# Mutating a nanobody against a Bradyrhizobium DUF4916 protein

The target is a DUF4916 domain-containing protein from Bradyrhizobium sp.: MVCIPHMVGTLLWLCDGCTNNRNKGLGLAVAHKKGWLPDKDWTAIQRLVPIPCVDLLLTRRLPGGGLDVGLILREAPLEGQRWCLVGGRVLLNESSREAIKRQIFETLGRGVRCILPRKPEPLLVAEYFSVKRPRSLFDPRQHAIALTFSVEVKGTMKAQGEALDFRWFDSQSLLPSASFGFGQKKVVQECIRRLLDLN

The starting binder is a 121-residue nanobody: QVQLQESGGGLEQPGGSLRLSCATSGVISVITVIGWYRQAPGKQRELVATFLPGDPIDYADFVEGRFTISRDNAKNTVYLQMNGLRPEDTAVYYCHALKSLSRGNSFINYWGQGTQVTVSS

Numbering runs sequentially along each chain, without an antibody scheme. All structures and effects on binding described here are computed, not measured.

The site on the target includes a polar helix carrying Asp39, Lys40, Gln46 and Arg47, a strand carrying Arg89, and loops that present nonpolar Pro77, Phe138 and Pro140 along with Arg141. The nanobody's CDR1 reaches from the helix to target Pro140, while CDR2 lies mainly against the loops. CDR3 hydrogen-bonds to the helix and to target Arg89 and Arg141.

Each design is compared with the reference, meaning the best design so far, beginning with the starting sequence.

## Ser29 to Tyr

With Tyr in place of Ser29 in CDR1, the design ranks about the same, so the reference stands. Serine only grazes target Thr43, whereas tyrosine rests against target Lys40. An aromatic ring can cover a lysine's carbon chain, but that brings no predicted advantage here.

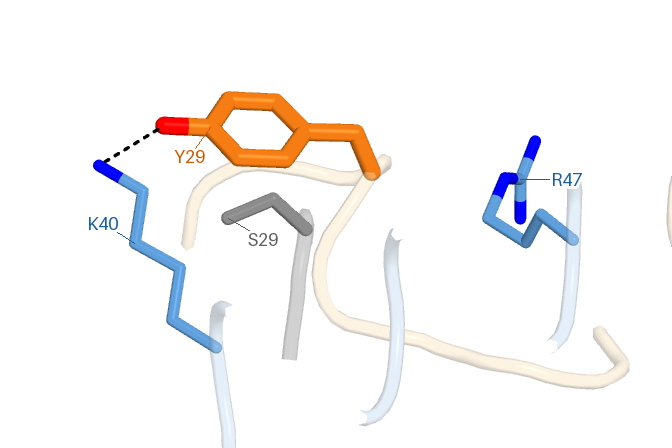
Ser29 to Tyr near target Lys40 and Arg47, with the old side chain in gray, the new one in orange and target residues in blue. Dashes in these pictures mark polar contacts in a single prediction; the discussion ignores those that don't recur across predictions.

## Asp55 to Phe

Mutating Asp55 to Phe in CDR2 makes the design rank far worse. The aspartate has no consistent target contact, and the mutant cannot be placed reliably, so contacts don't explain the result. The loop may need a small polar residue here to hold its shape. Asp55 stays.

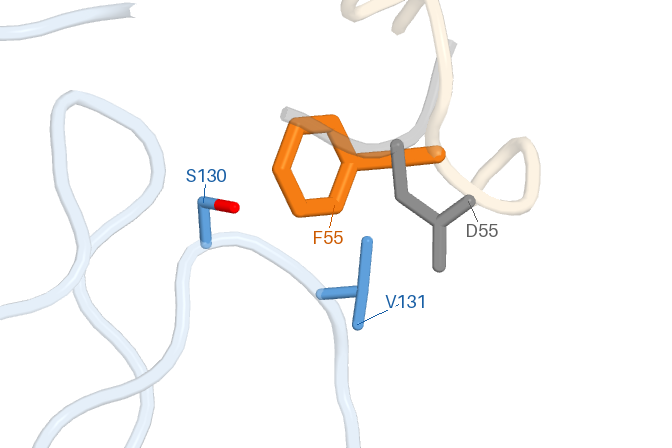
Asp55 to Phe, shown with target Ser130 and Val131.

## Val33 to Leu

Val33 to Leu in CDR1 ranks better and becomes the reference. Valine touches target Pro140, and the longer leucine keeps that contact while reaching target Leu78, probably filling this nonpolar patch more fully.

Elsewhere, binder Val30 gains a backbone hydrogen bond to target Thr43, and binder Val30 and Lys99 settle against target Asp39. Binder Arg71 also no longer sits near the like charge of target Arg47. These shifts may contribute too.

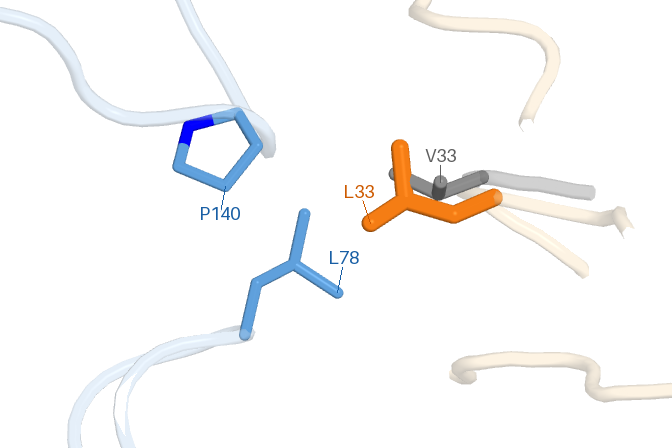
Val33 to Leu beside target Leu78 and Pro140.

## Gly104 to Val

On the Leu33 reference, Gly104 to Val in CDR3 ranks worse and is dropped. Glycine brushes target Trp36 and Arg89, while valine brushes only Trp36. The neighboring binder Asn105 loses its backbone hydrogen bond to target Arg141, suggesting that a branched side chain disturbs a loop shape that glycine allows.

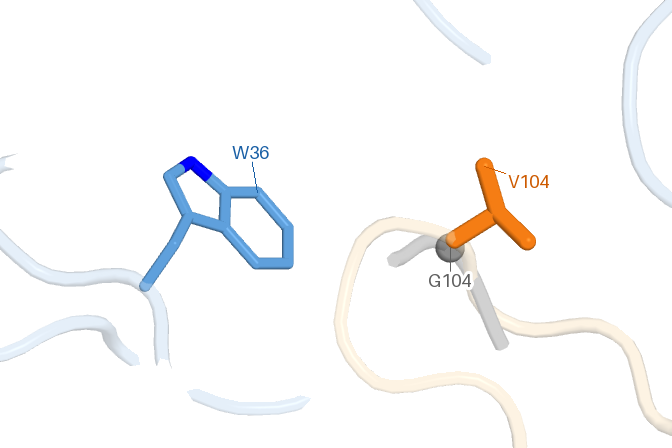
Gly104 to Val next to target Trp36.

## Ser29 to Asp

Changing Ser29 to Asp leaves the ranking essentially unchanged, and serine is retained. Both residues lie against target Lys40. A negative charge looks like a natural partner for lysine, but no salt bridge appears in this model.

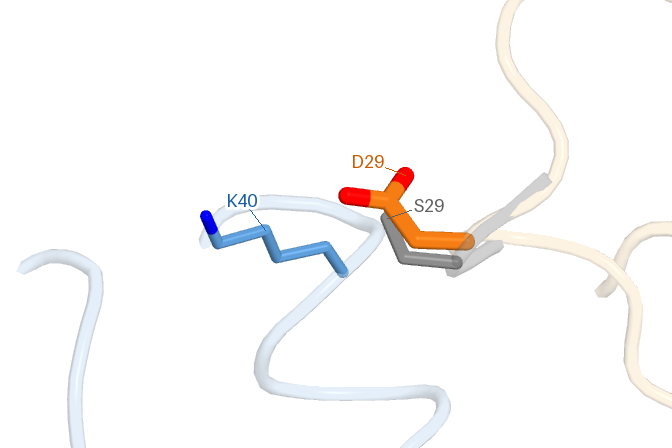
Ser29 to Asp with target Lys40.

## Ile31 to Gln

The design carrying Ile31 to Gln in CDR1 ranks far worse and is discarded. Isoleucine's backbone hydrogen bond to target Arg47 gives way to glutamine packing against target Ala44 and Arg47. Binder Val30 loses its hold on target Asp39, Lys40 and Thr43.

CDR2 gains contacts, including a salt bridge from binder Asp55 to target Arg47. The likely reading is that the nanobody shifts, and the new contacts fail to repay what CDR1 loses along the helix.

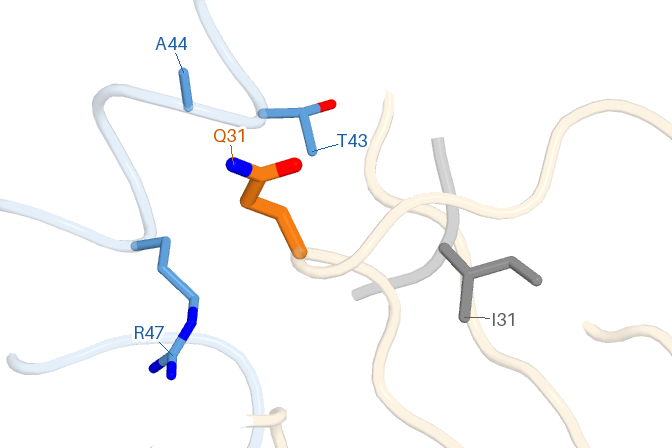
Ile31 to Gln with target Thr43, Ala44 and Arg47, the old binder overlaid on the new pose.

## Ser100 to Gly

Trimming Ser100 to Gly in CDR3 ranks worse, so serine stays. Removing the hydroxyl removes the hydrogen bond to target Gln46. New backbone bonds form from binder Gly100 to target Thr43 and from binder Leu101 to target Trp42, but binder Val30 loses its own bond to Thr43. Binder Arg71 also returns near target Arg47. The missing hydroxyl and a looser loop could both matter.

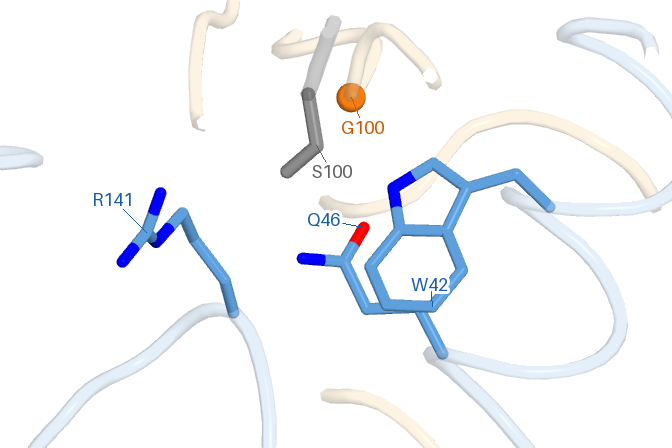
Ser100 to Gly among target Trp42, Gln46 and Arg141.

## Pro53 to Trp

Pro53 to Trp in CDR2 ranks about level with the reference and is not adopted. Proline touches target Arg47, Ser130, Pro140 and Arg141, whereas tryptophan keeps only Arg47. Binder Leu52 also comes away from target Val131 and Phe138. The contacts don't explain why these losses are tolerated.

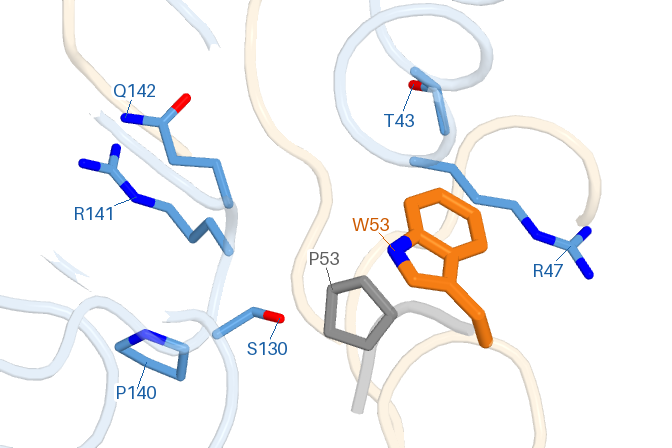
Pro53 to Trp with target Arg47, Ser130, Pro140 and Arg141 among the residues drawn.

## Gly104 to Leu

Replacing Gly104 with Leu gives a design that ranks worse, and glycine remains. Leucine reaches target Glu106, a charged partner poorly suited to it. Binder Leu52 loses target Phe138, and binder Asn105 again loses its backbone bond to target Arg141. Since valine also ranks worse, this position probably needs glycine's small size or backbone freedom.

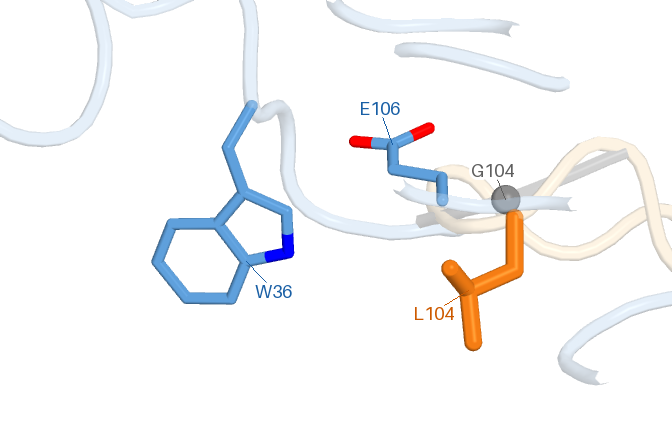
Gly104 to Leu near target Trp36 and Glu106.

## Asp58 to Leu

With Asp58 mutated to Leu in CDR2, the design ranks better, and the reference now carries both Leu33 and Leu58. Aspartate lies against target Lys132 and forms a salt bridge with it. Leucine gives up the bridge, stays against the lysine and adds contact with target Phe138.

An exposed salt bridge often contributes little, because water already solvates both charges well. Covering the lysine's carbon chain and an aromatic ring is plausibly worth more.

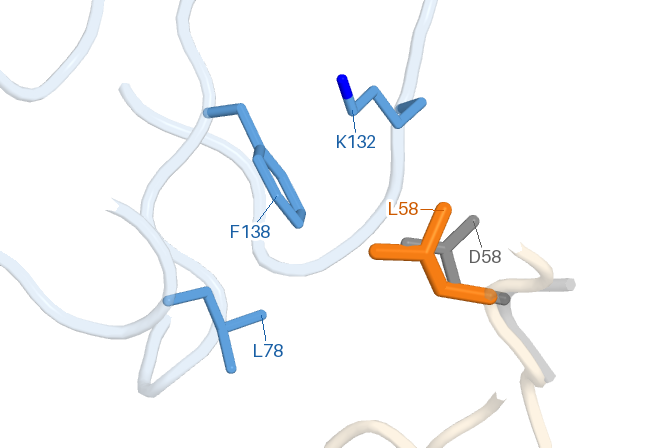
Asp58 to Leu with target Leu78, Lys132 and Phe138.

## Lys99 to Arg

Lys99 to Arg in CDR3 makes no real difference to the ranking, so lysine is kept. Either residue forms a salt bridge with target Asp39. Arginine loses lysine's packing there, while binder Leu98 picks up target Pro77. The two positive side chains appear interchangeable.

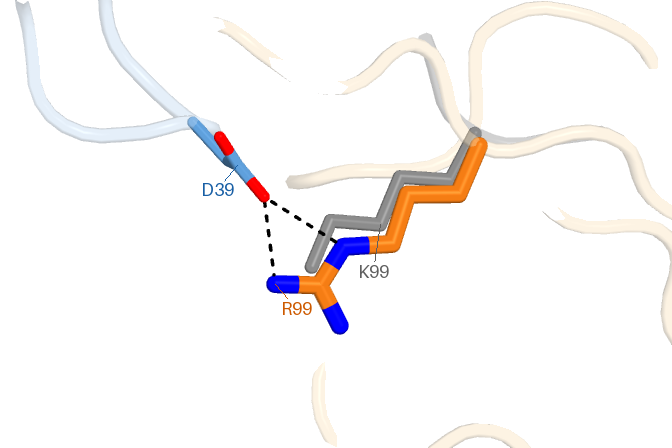
Lys99 to Arg beside target Asp39.

## Ser29 to Asp, with Leu58 present

On the current reference, Ser29 to Asp again ranks about the same and is left out. Serine only skims target Lys40 and Thr43, and this time aspartate does form a salt bridge with Lys40. However, binder Ile31 loses its backbone bond to target Arg47. The changes may cancel, or both may be minor.

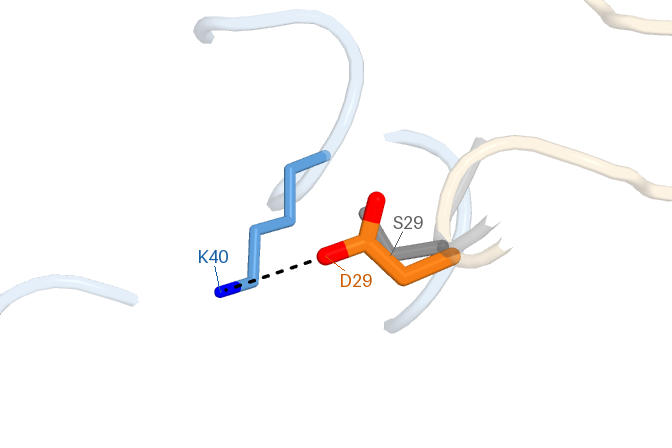
Ser29 to Asp alongside target Lys40.

## Pro56 to Ala

The ranking holds steady for Pro56 to Ala in CDR2, leaving the reference as it is. Proline rests on target Val131, which the smaller alanine hardly reaches. Binder Pro53 loses target Pro140, and hydrogen bonds disappear from binder Val30 to target Thr43 and from binder Asn105 to target Glu162. These contacts seem dispensable in this setting.

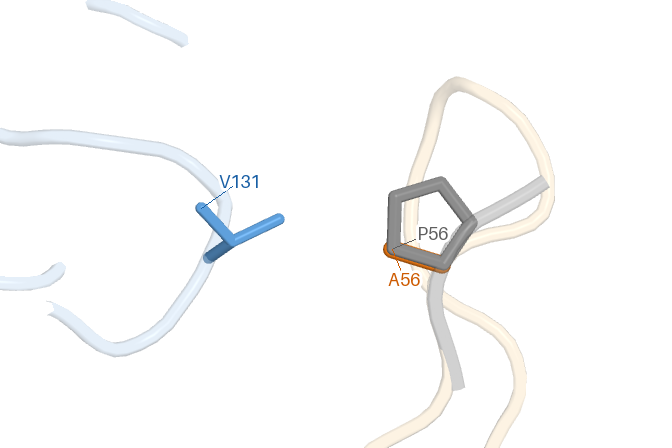
Pro56 to Ala next to target Val131.

## Leu52 to Phe

Enlarging Leu52 to Phe in CDR2 ranks worse, so leucine stays. Phenylalanine keeps leucine's contacts with target Val131, Phe138 and Pro140 and adds Ser130. Binder Pro53 loses target Pro140, but Pro56 to Ala tolerates that same loss. The rigid ring may simply fit less well, though the contacts don't settle it.

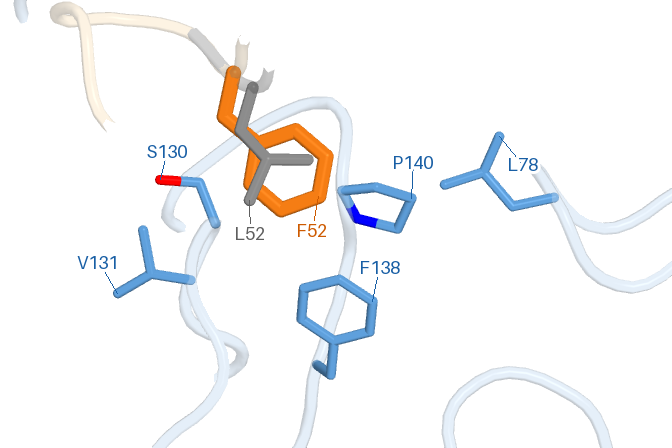
Leu52 to Phe among target Leu78, Ser130, Val131, Phe138 and Pro140.

## Ser100 to Asp

Ser100 to Asp ranks on a par with the reference and is not carried forward. Aspartate preserves the hydrogen bond to target Gln46, adds one to target Trp42 and forms a salt bridge with target Arg141. Meanwhile, binder Asn105 loses its backbone bond to that arginine. This loss and the cost of partly burying a charge may offset the gains.

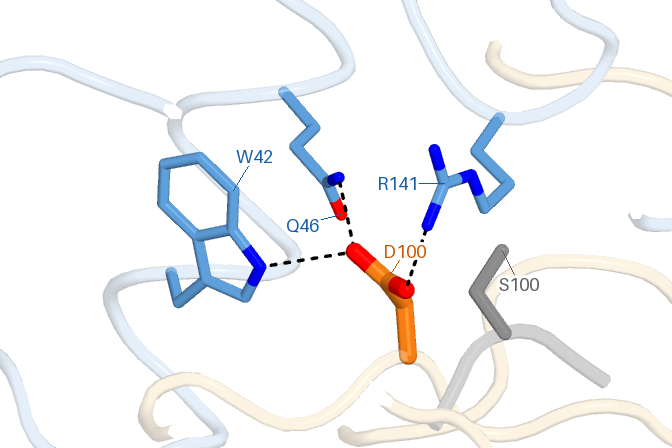
Ser100 to Asp with target Trp42, Gln46 and Arg141.

## Ser102 to Glu

Swapping Ser102 for Glu in CDR3 ranks neither better nor worse, and serine is kept. Both hydrogen-bond to the backbone of target Leu37 and touch target Trp42. Glutamate adds a salt bridge with target Arg89 and packing against target Trp36, but lacks serine's backbone bonds to target Asp39 and Arg89. It looks like an even trade.

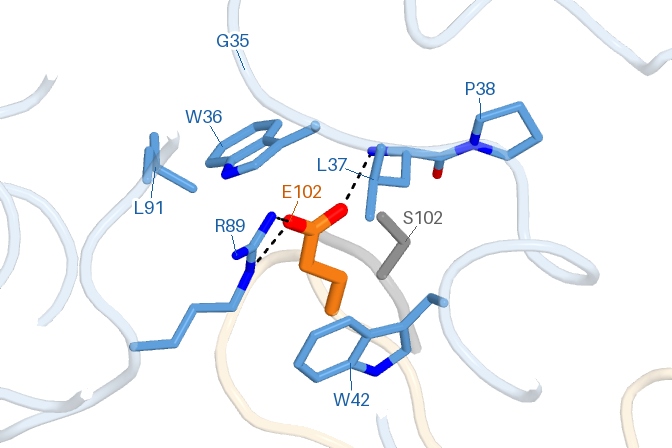
Ser102 to Glu with target residues including Trp36, Leu37, Trp42 and Arg89.

## Ser100 to Trp

When Ser100 becomes Trp, the design ranks worse and the reference stands. Tryptophan spreads over target Trp42, Gln46, Arg141 and Gln142, but the hydrogen bond from this position to Gln46 is gone. Binder Leu98 loses target Arg141, and binder Asn105 loses its backbone bond to target Arg74. A new bond from binder Thr32 to target Gln46 apparently does not compensate. Like glycine, tryptophan lacks the small polar group that seems to suit this spot.

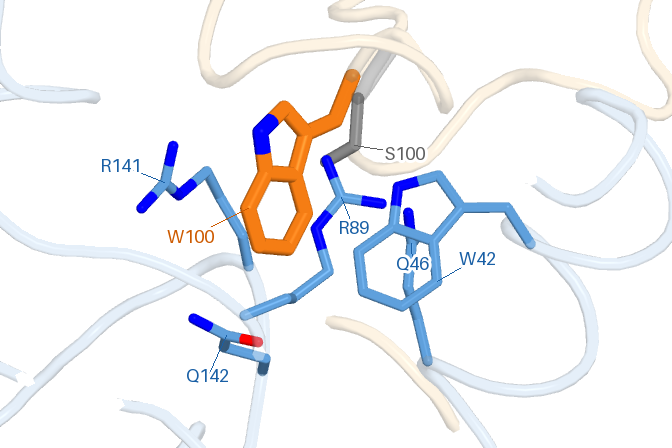
Ser100 to Trp among target Trp42, Gln46, Arg89, Arg141 and Gln142.

## The final design: Val33 to Leu plus Asp58 to Leu

The best design overall combines Val33 to Leu and Asp58 to Leu: QVQLQESGGGLEQPGGSLRLSCATSGVISVITLIGWYRQAPGKQRELVATFLPGDPILYADFVEGRFTISRDNAKNTVYLQMNGLRPEDTAVYYCHALKSLSRGNSFINYWGQGTQVTVSS

It ranks far better than the starting nanobody, and its interface is predicted with moderate confidence.

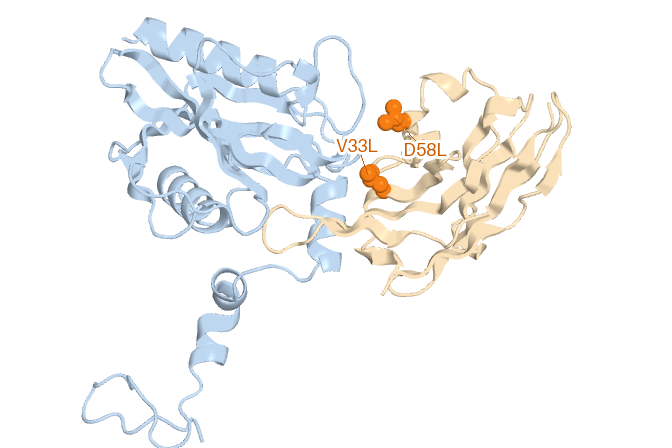
The whole final complex, with the target in pale blue, the binder in pale orange and the mutated side chains as orange spheres.

## What this target wants from a binder

The predictions favor medium-sized aliphatic side chains against the target's nonpolar patch of Leu78, Val131, Phe138 and Pro140. Leucines at binder positions 33, 52 and 58 cover it, ranking better than valine, phenylalanine and aspartate, respectively.

On the polar side, they favor a CDR3 that keeps its shape and hydrogen bonds. That means Ser or Asp at 100 facing target Gln46, Ser or Glu at 102, and Gly at 104. Lys or Arg at 99 pairs with target Asp39. Binder Val30, Asn105 and Phe107 also carry the modelled interface, although no mutation tests them.

The models argue against glutamine in place of binder Ile31, phenylalanine in place of Asp55 or Leu52, hydrophobic bulk at 104, and either extreme of size at 100. Positions 29, 53 and 56 tolerate the substitutions tried without benefiting. No design that adds a salt bridge ranks better, so the predicted gains here lie in well-fitted nonpolar packing.